# Reviewing a minibinder against a Weissella confusa HNH endonuclease family protein

A phenylalanine on the target's last helix offered a broad, nonpolar face at the binding site. The target was an HNH endonuclease family protein from Weissella confusa, and the binder was a three-helix design of 65 residues.

Target sequence: MCLKSFTIKSWQKNQSETMLPNNLQKIHYEHILPENPKSGSEWMKDFPDDTTREHLTKTLGNATLLIGSKNEKLGNKEFSDKREIYKTSSLIENRRLAENKRWTTKEIKKRSVLLAEQFVKLYK

Starting binder: QSIMEDFMKLYKKLMKLIKDIKNGNIKDPLKKAKEFIKELDEFMQKGEEPQRLVMILYRPMVYGQ

The predicted pose of the binder on its target:
Amino acid sequence: MCLKSFTIKSWQKNQSETMLPNNLQKIHYEHILPENPKSGSEWMKDFPDDTTREHLTKTLGNATLLIGSKNEKLGNKEFSDKREIYKTSSLIENRRLAENKRWTTKEIKKRSVLLAEQFVKLYK
Amino acid sequence: QSIMEDFMKLYKKLMKLIKDIKNGNIKDPLKKAKEFIKELDEFMQKGEEPQRLVMILYRPMVYGQ
Repeated sequence: MCLKSFTIKSWQKNQSETMLPNNLQKIHYEHILPENPKSGSEWMKDFPDDTTREHLTKTLGNATLLIGSKNEKLGNKEFSDKREIYKTSSLIENRRLAENKRWTTKEIKKRSVLLAEQFVKLYK
Repeated sequence: QSIMEDFMKLYKKLMKLIKDIKNGNIKDPLKKAKEFIKELDEFMQKGEEPQRLVMILYRPMVYGQ
């Protein structure tokens, strides 16, 4: 039994008792800016510096959660294609992602600030 | 093991931050939240996808609370 797997299950049960679906839906971790963008893609045009791109991919501002039966892996699809999936999400955060025309460093940094603001507001 | 220790450190910091915000025992909660996110980003650079911490941070936005 992997320590990560055990810890995640225990925490999900304790933290999400009111959030646990009785259906088969699962929550998936999504990198909006993908780890492996295609050569010549809009991703590569918007994030041309390899070091910066690789760093930004692995930040909270570039992370979201997707619910189950919708495409489990969006992979390195262009943002315009991902936006069409995000529009249909039952999760308000994903529908808000779809309001962006582009996904660049600016949007990632803005989202990190937005998440901090919403977190503080929630617990005040 | 080192990864687990780093995760537990972040979890404890997050729980303390939540407590301090609720109790009003914090001068600049937005600054502290941004500092936590920076530490979380550094952890994620190690290739970890800490779904549980992300879910805690997103909780009301996931369910509209």

All structures and binding effects here came from computation, not experiment.

Initially, binder helix 1 lay against target F119 and Y123, helix 2 ran from target V120 to the K58–L60 loop, and helix 3 covered target L65 and L115. Each candidate was built on the working design, the best up to that point, and compared with it. Substitutions always refer to the binder and were carried forward only where stated.

## D41Y

Binder D41, in helix 2, rested against target T59 and hydrogen-bonded to the backbone of target L60. With tyrosine there, predicted affinity was far lower. No reliable binding geometry emerged, probably because the ring could not reproduce the carboxylate's bond to the loop.

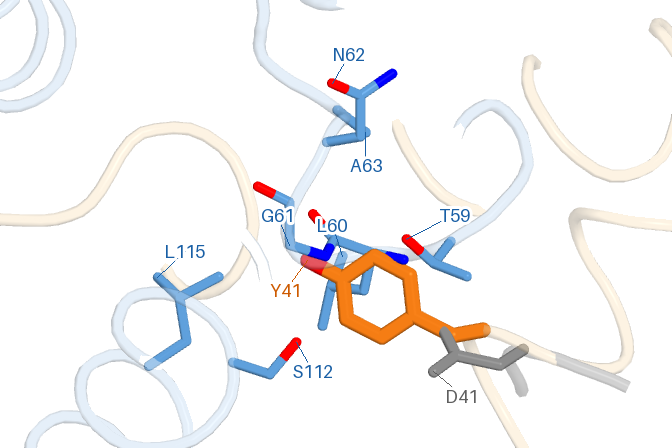
D41Y is overlaid on the earlier pose near target T59 and L60, with the old side chain gray, the new one orange and target residues blue. Throughout, dashed lines are the polar contacts of just the one model drawn; the text counts only contacts that most of the models share.

## L17E, E49L and I56Y

In helix 1, L17 touched target F119. In helix 3, E49 met target Y29 near the like-charged target E35, and I56 grazed target Y123. Predicted affinity was essentially unchanged.

In a shifted pose, E17 and L49 had no lasting partners, Y56 brushed target W11, and binder Q51 gained hydrogen bonds to target Y29 and H31. Those bonds and reduced repulsion may have offset lost hydrophobic packing.

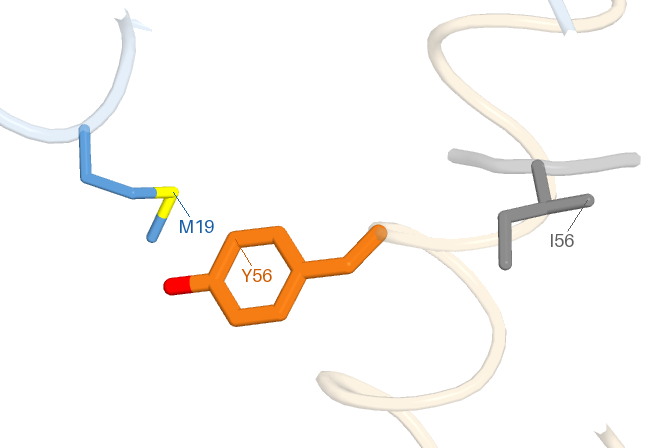
I56Y appears near target M19, with the old binder overlaid on the new pose.

## D41G, Q45E and Y58F

Binder D41 bonded to the target's L60 backbone, and Q45, also in helix 2, to target H55 and K58. In helix 3, Y58 lay among target leucines and hydrogen-bonded to target A63 and R111. This candidate was a much poorer predicted binder, with no dependable placement. Disrupted hydrogen bonding was a plausible cause, though no substitution could be singled out.

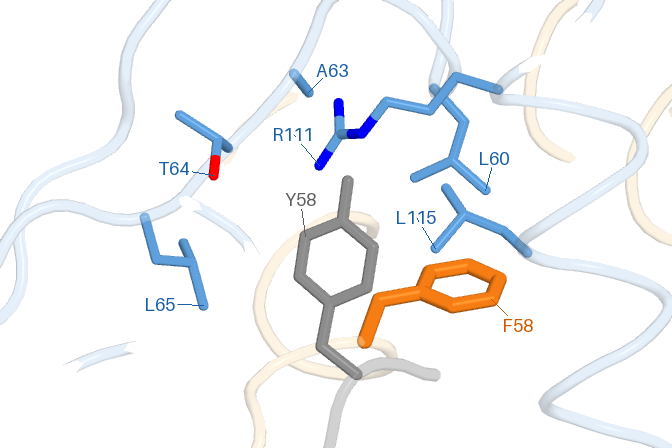
Y58F is overlaid on the earlier pose among target L60, A63, L65 and R111.

## A33K, Q45Y and Q51H

A33, in helix 2, sat against target A116, Q45 bonded to target H55 and K58, and Q51, in helix 3, skimmed target I27, Y29 and L65. Predicted affinity fell sharply, and the new contacts were uncertain. Crowding by lysine or loss of the Q45 bonds could have been responsible.

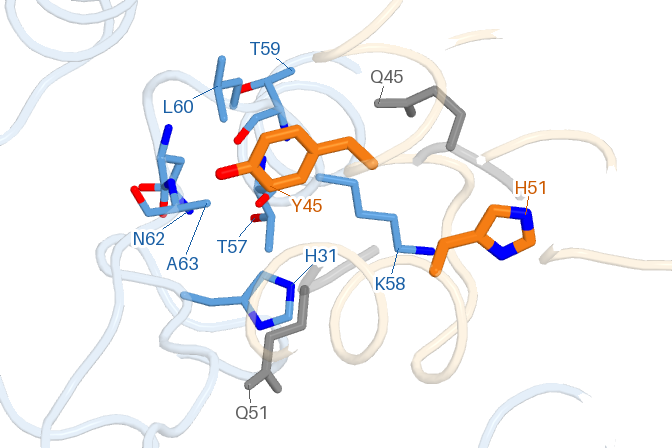
Q45Y and Q51H are set on the earlier pose near target H31, K58 and L60.

## D28N

D28 occupied a binder loop without a consistent target partner. The amide version was a comparable predicted binder. N28 also stayed clear, suggesting that this charge mattered little, although binder R59 picked up contact with target L122.

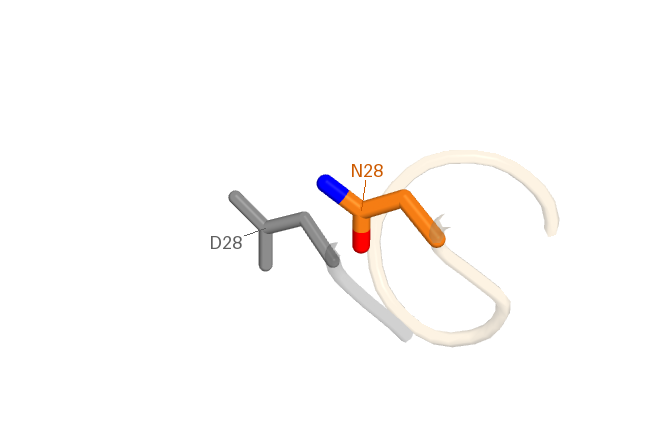
D28N is shown with no target residue near enough to draw.

## M4I, Y11F and L57E

In helix 1, M4 touched target L3 and Y11 had no regular partner, while L57 in helix 3 lay against target L60 and F119. The result was a better predicted binder, and all three substitutions entered the working design.

The pose moved. F11 took over from residue 4 against target L3, and E57 lightly met target L3, K4 and T7. Binder I37 reached target L115, Q51 hydrogen-bonded to target Y29 and H31, and E49 left target Y29 and E35. The new bonds and eased repulsion may have outweighed lost packing, but individual contributions were not separable.

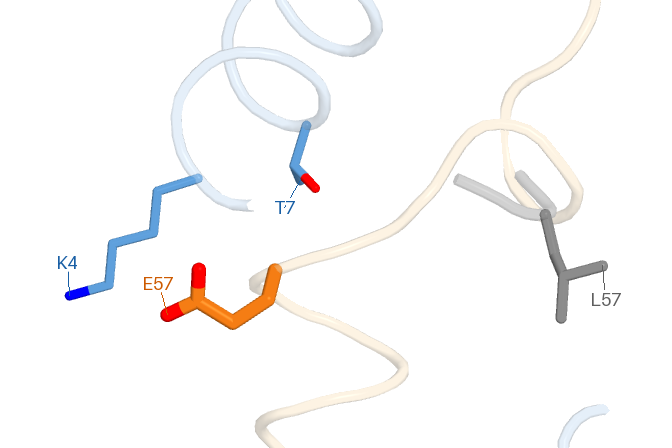
L57E appears beside target K4 and T7, with the old binder overlaid on the new pose.

## Q45R

Binder Q45 lay against target H55 and K58 and hydrogen-bonded to their backbones. Arginine made a far poorer predicted binder that could not be placed reliably. Glutamine's neutral amide probably had a reach and bonding geometry that the longer, charged side chain lacked.

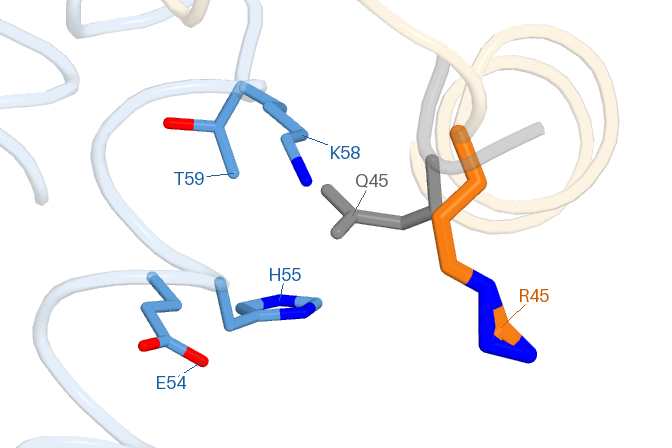
Q45R is overlaid on the earlier pose by target E54, H55, K58 and T59.

## M61Y

M61, in helix 3, only brushed target Q118 and F119. Predicted affinity held about level. Y61 leaned on target F6 and made a backbone hydrogen bond with target Y123, and these added contacts did not explain the absence of a gain.

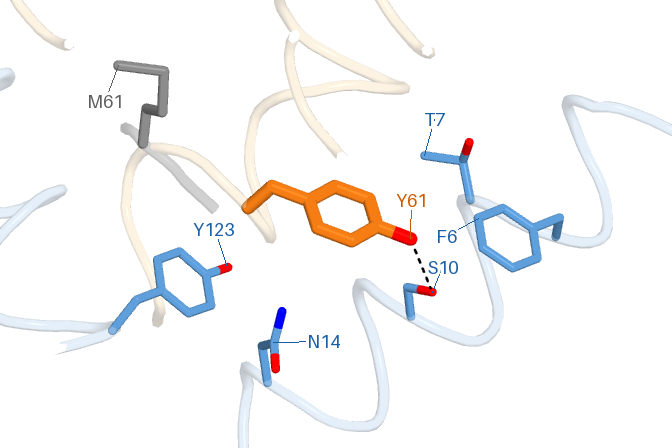
M61Y appears near target F6 and Y123, with the old binder overlaid on the new pose.

## L30K

Early in helix 2, L30 covered target A116 and E117. Predicted affinity was much lower with lysine, and no trustworthy pose remained. A salt bridge to target E117 might have seemed attractive, but this patch apparently needed leucine's branched, nonpolar surface.

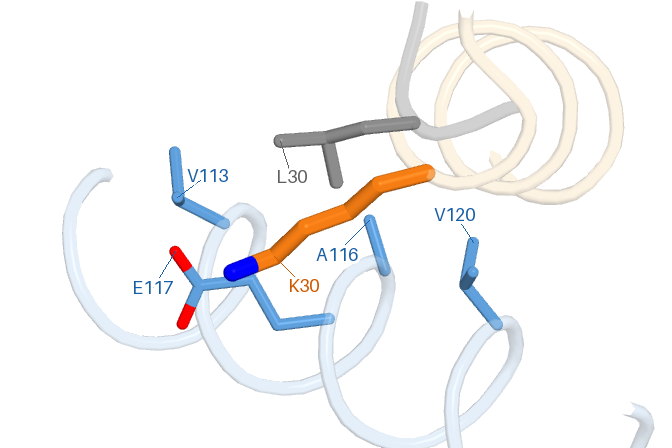
L30K is set on the earlier pose facing target V113, A116, E117 and V120.

## A33S, L40Y and Q45M

Along helix 2, A33 met target A116, L40 grazed target L60, and Q45 bonded to the target's H55 and K58 backbones. Together the substitutions gave a much poorer predicted binder of uncertain placement. Methionine's inability to replace the amide bonds was one likely cause, alongside added polarity at 33 and bulk at 40.

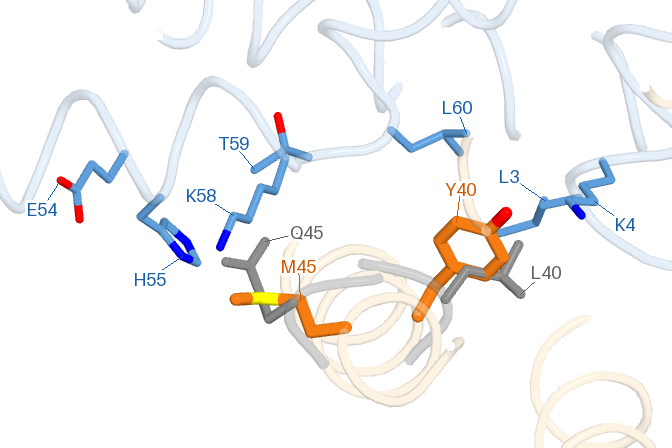
Q45M and L40Y are shown with target L3, H55, K58 and L60.

## F11R

Binder F11 rested on target L3. Exchanging it for arginine made little difference to predicted affinity. The pose shifted and R11 found no stable partner, so the aromatic contact appeared dispensable.

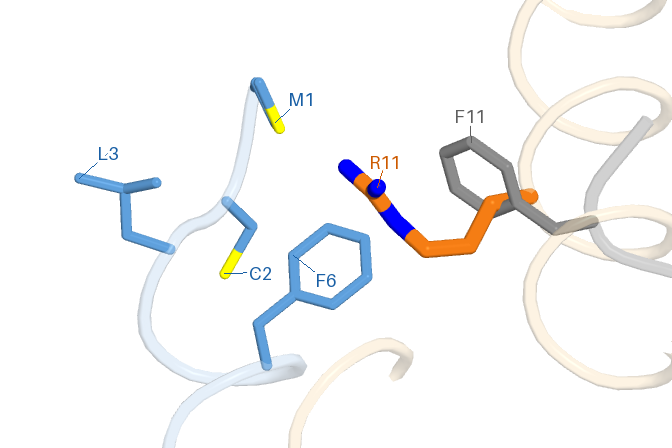
F11R is shown near target M1, C2, L3 and F6.

## M61F

Binder M61 had only glancing contact with target Q118 and F119. The phenylalanine candidate was neither a better nor a poorer predicted binder. F61 made no persistent contact, and, as with tyrosine, a ring here seemed to offer no net benefit.

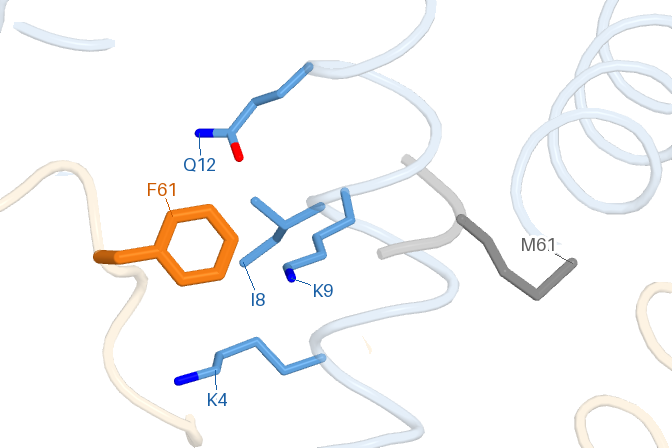
M61F appears near target K4, I8, K9 and Q12, with the old binder overlaid on the new pose.

## D41A, E57D and Y58F

Binder D41 held the target's L60 backbone, E57 skimmed target L3, K4 and T7, and Y58 had no settled contact in this working design. Predicted affinity dropped steeply, leaving no credible pose. Losing the D41 carboxylate was the likeliest cause, given D41Y, though the other substitutions may have contributed.

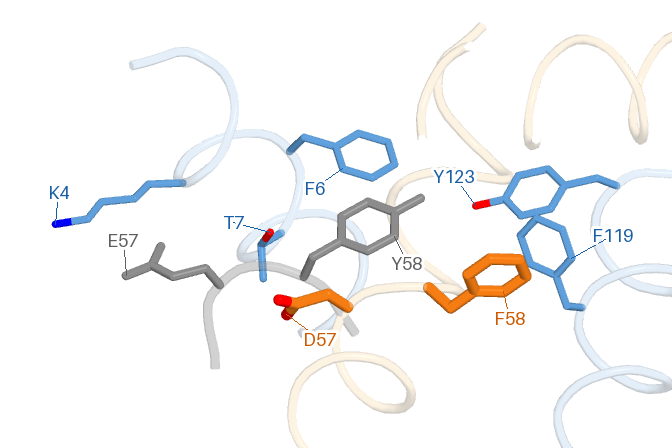
E57D and Y58F are overlaid on the earlier pose near target K4, F6, F119 and Y123.

## I21V, A33L and M61F

I21, in helix 1, nestled against target F119, Y123 and K124, A33 faced target A116, and M61 grazed target Q118 and F119. This was a far poorer predicted binder, and its contacts could not be assigned. Since M61F alone had been neutral, suspicion fell on crowding at 33, reduced packing at 21, or both.

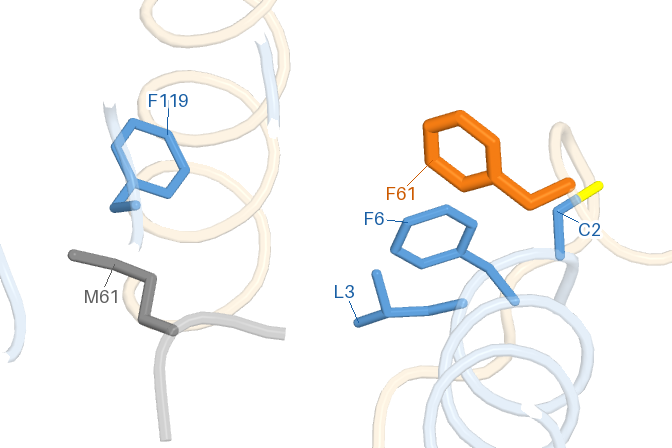
M61F is set on the earlier pose near target C2, L3, F6 and F119.

## D41N

Binder D41, lying on target T59 and bonded to the target's L60 backbone, became the similarly sized asparagine. Predicted affinity was far lower, with no well-defined pose. Because shape was nearly preserved, the charge itself probably mattered: a carboxylate accepts a hydrogen bond from a backbone NH more strongly than an amide does.

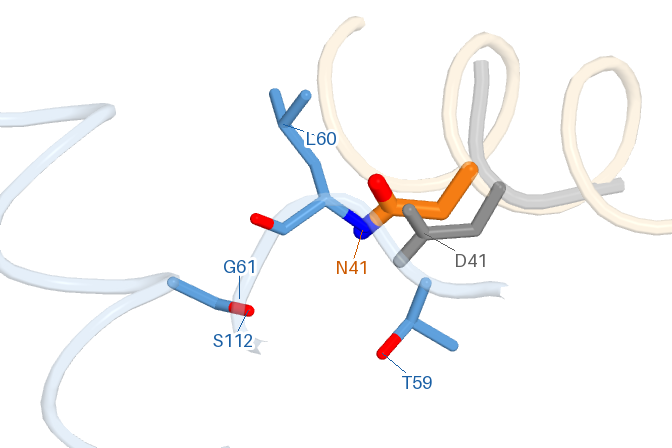
D41N is overlaid on the earlier pose beside target T59, L60, G61 and S112.

## P29L, D41L and V62Y

P29 began helix 2 against target V120, D41 bonded to the target's L60 backbone, and V62, in helix 3, lightly met target E93 and Q118. A much poorer predicted binder resulted, without a reliable orientation. Removing D41 could have sufficed, so little could be inferred about the other positions.

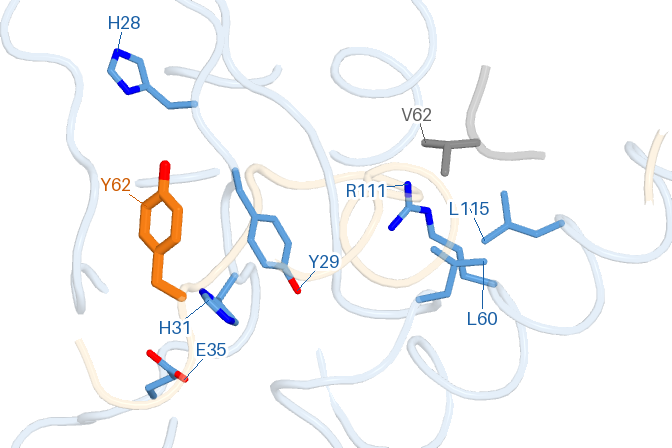
V62Y is set on the earlier pose with target Y29, H31, L60 and R111.

## P60I

P60, within helix 3, made faint contact with target F6 and L122. Predicted affinity was higher with isoleucine, which joined the working design. The pose shifted, and I60 formed a backbone hydrogen bond with target Y123. Proline lacks a backbone NH and distorts helices, so the benefit may have come more from the main chain than from isoleucine's side chain.

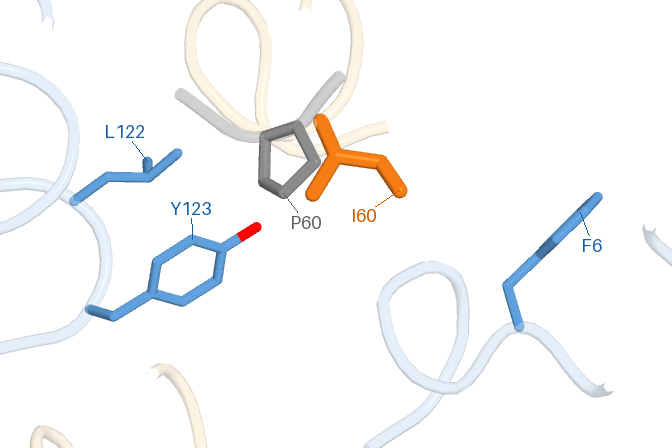
P60I is shown with target F6, L122 and Y123.

## E5K, N23S and D28N

Binder E5 and N23 in helix 1, and D28 in the loop, had no sustained contact with the target. Predicted affinity stayed much the same. Their replacements were equally uninvolved, presumably because these positions lay outside the interface.

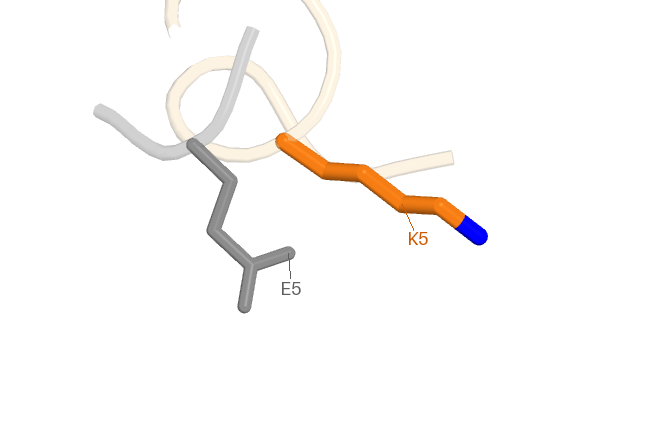
E5K is shown with no target residue within drawing distance.

## K34E

K34, in helix 2, lay along target V113. Reversing its charge lowered predicted affinity. E34 only grazed target V113 and A116, binder E48 came near the like-charged target E35, and binder Q51 lost its hydrogen bond to target Y29. Lysine's longer hydrocarbon stem probably covered the valine better, though the distant changes may also have counted.

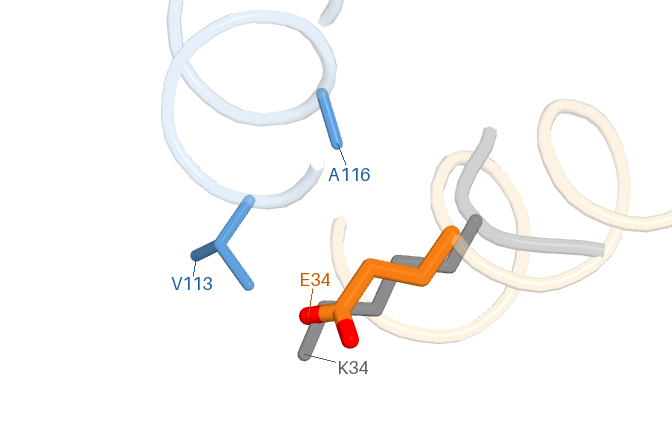
K34E is shown beside target V113 and A116.

## The final design: M4I, Y11F, L57E and P60I

The best design overall was the P60I candidate: QSIIEDFMKLFKKLMKLIKDIKNGNIKDPLKKAKEFIKELDEFMQKGEEPQRLVMIEYRIMVYGQ

It was a better predicted binder than the starting design, and its interface was modelled with confidence.

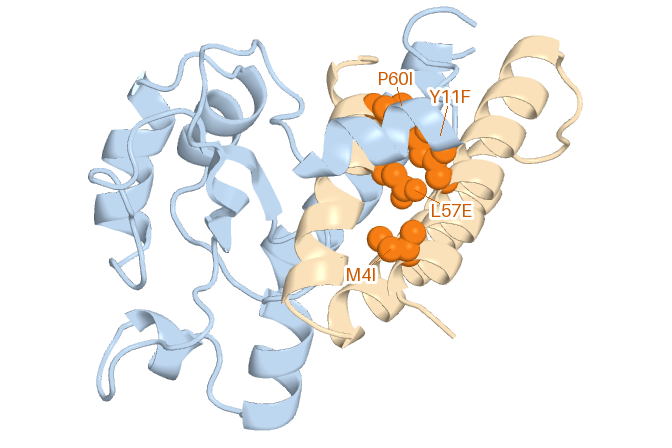
The final complex shows the target in pale blue and the binder in pale orange, with the M4I, Y11F, L57E and P60I side chains as orange spheres.

## What this target wants from a binder

The predictions favored precise polar contacts from helix 2 to the target's backbone: aspartate at binder position 41 for target L60, and glutamine at 45 for target H55 and K58. Every candidate that altered either had far lower predicted affinity, including the single substitutions D41Y, D41N and Q45R.

Along the target's last helix, the favored surface was nonpolar. Binder L14, L17, I18 and I21 gathered around target F119, while L30, A33 and I37 covered target A116, and K34 lay on target V113. The predictions argued against lysine at 30 and glutamate at 34. Alanine looked safest at 33, although it was only changed in combinations.

Helix 3 allowed more variation. The predictions favored isoleucine over proline at 60, and the final pose had binder Q51 bonded to target Y29 and H31, with M55 and Y58 against target L65. Aromatic rings at 61 and changes at the noncontacting positions 5, 23 and 28 brought no predicted gain. Overall, the predictions favored preserving the contact face of helix 2 while adjusting helix 3 and keeping acidic side chains away from target E35.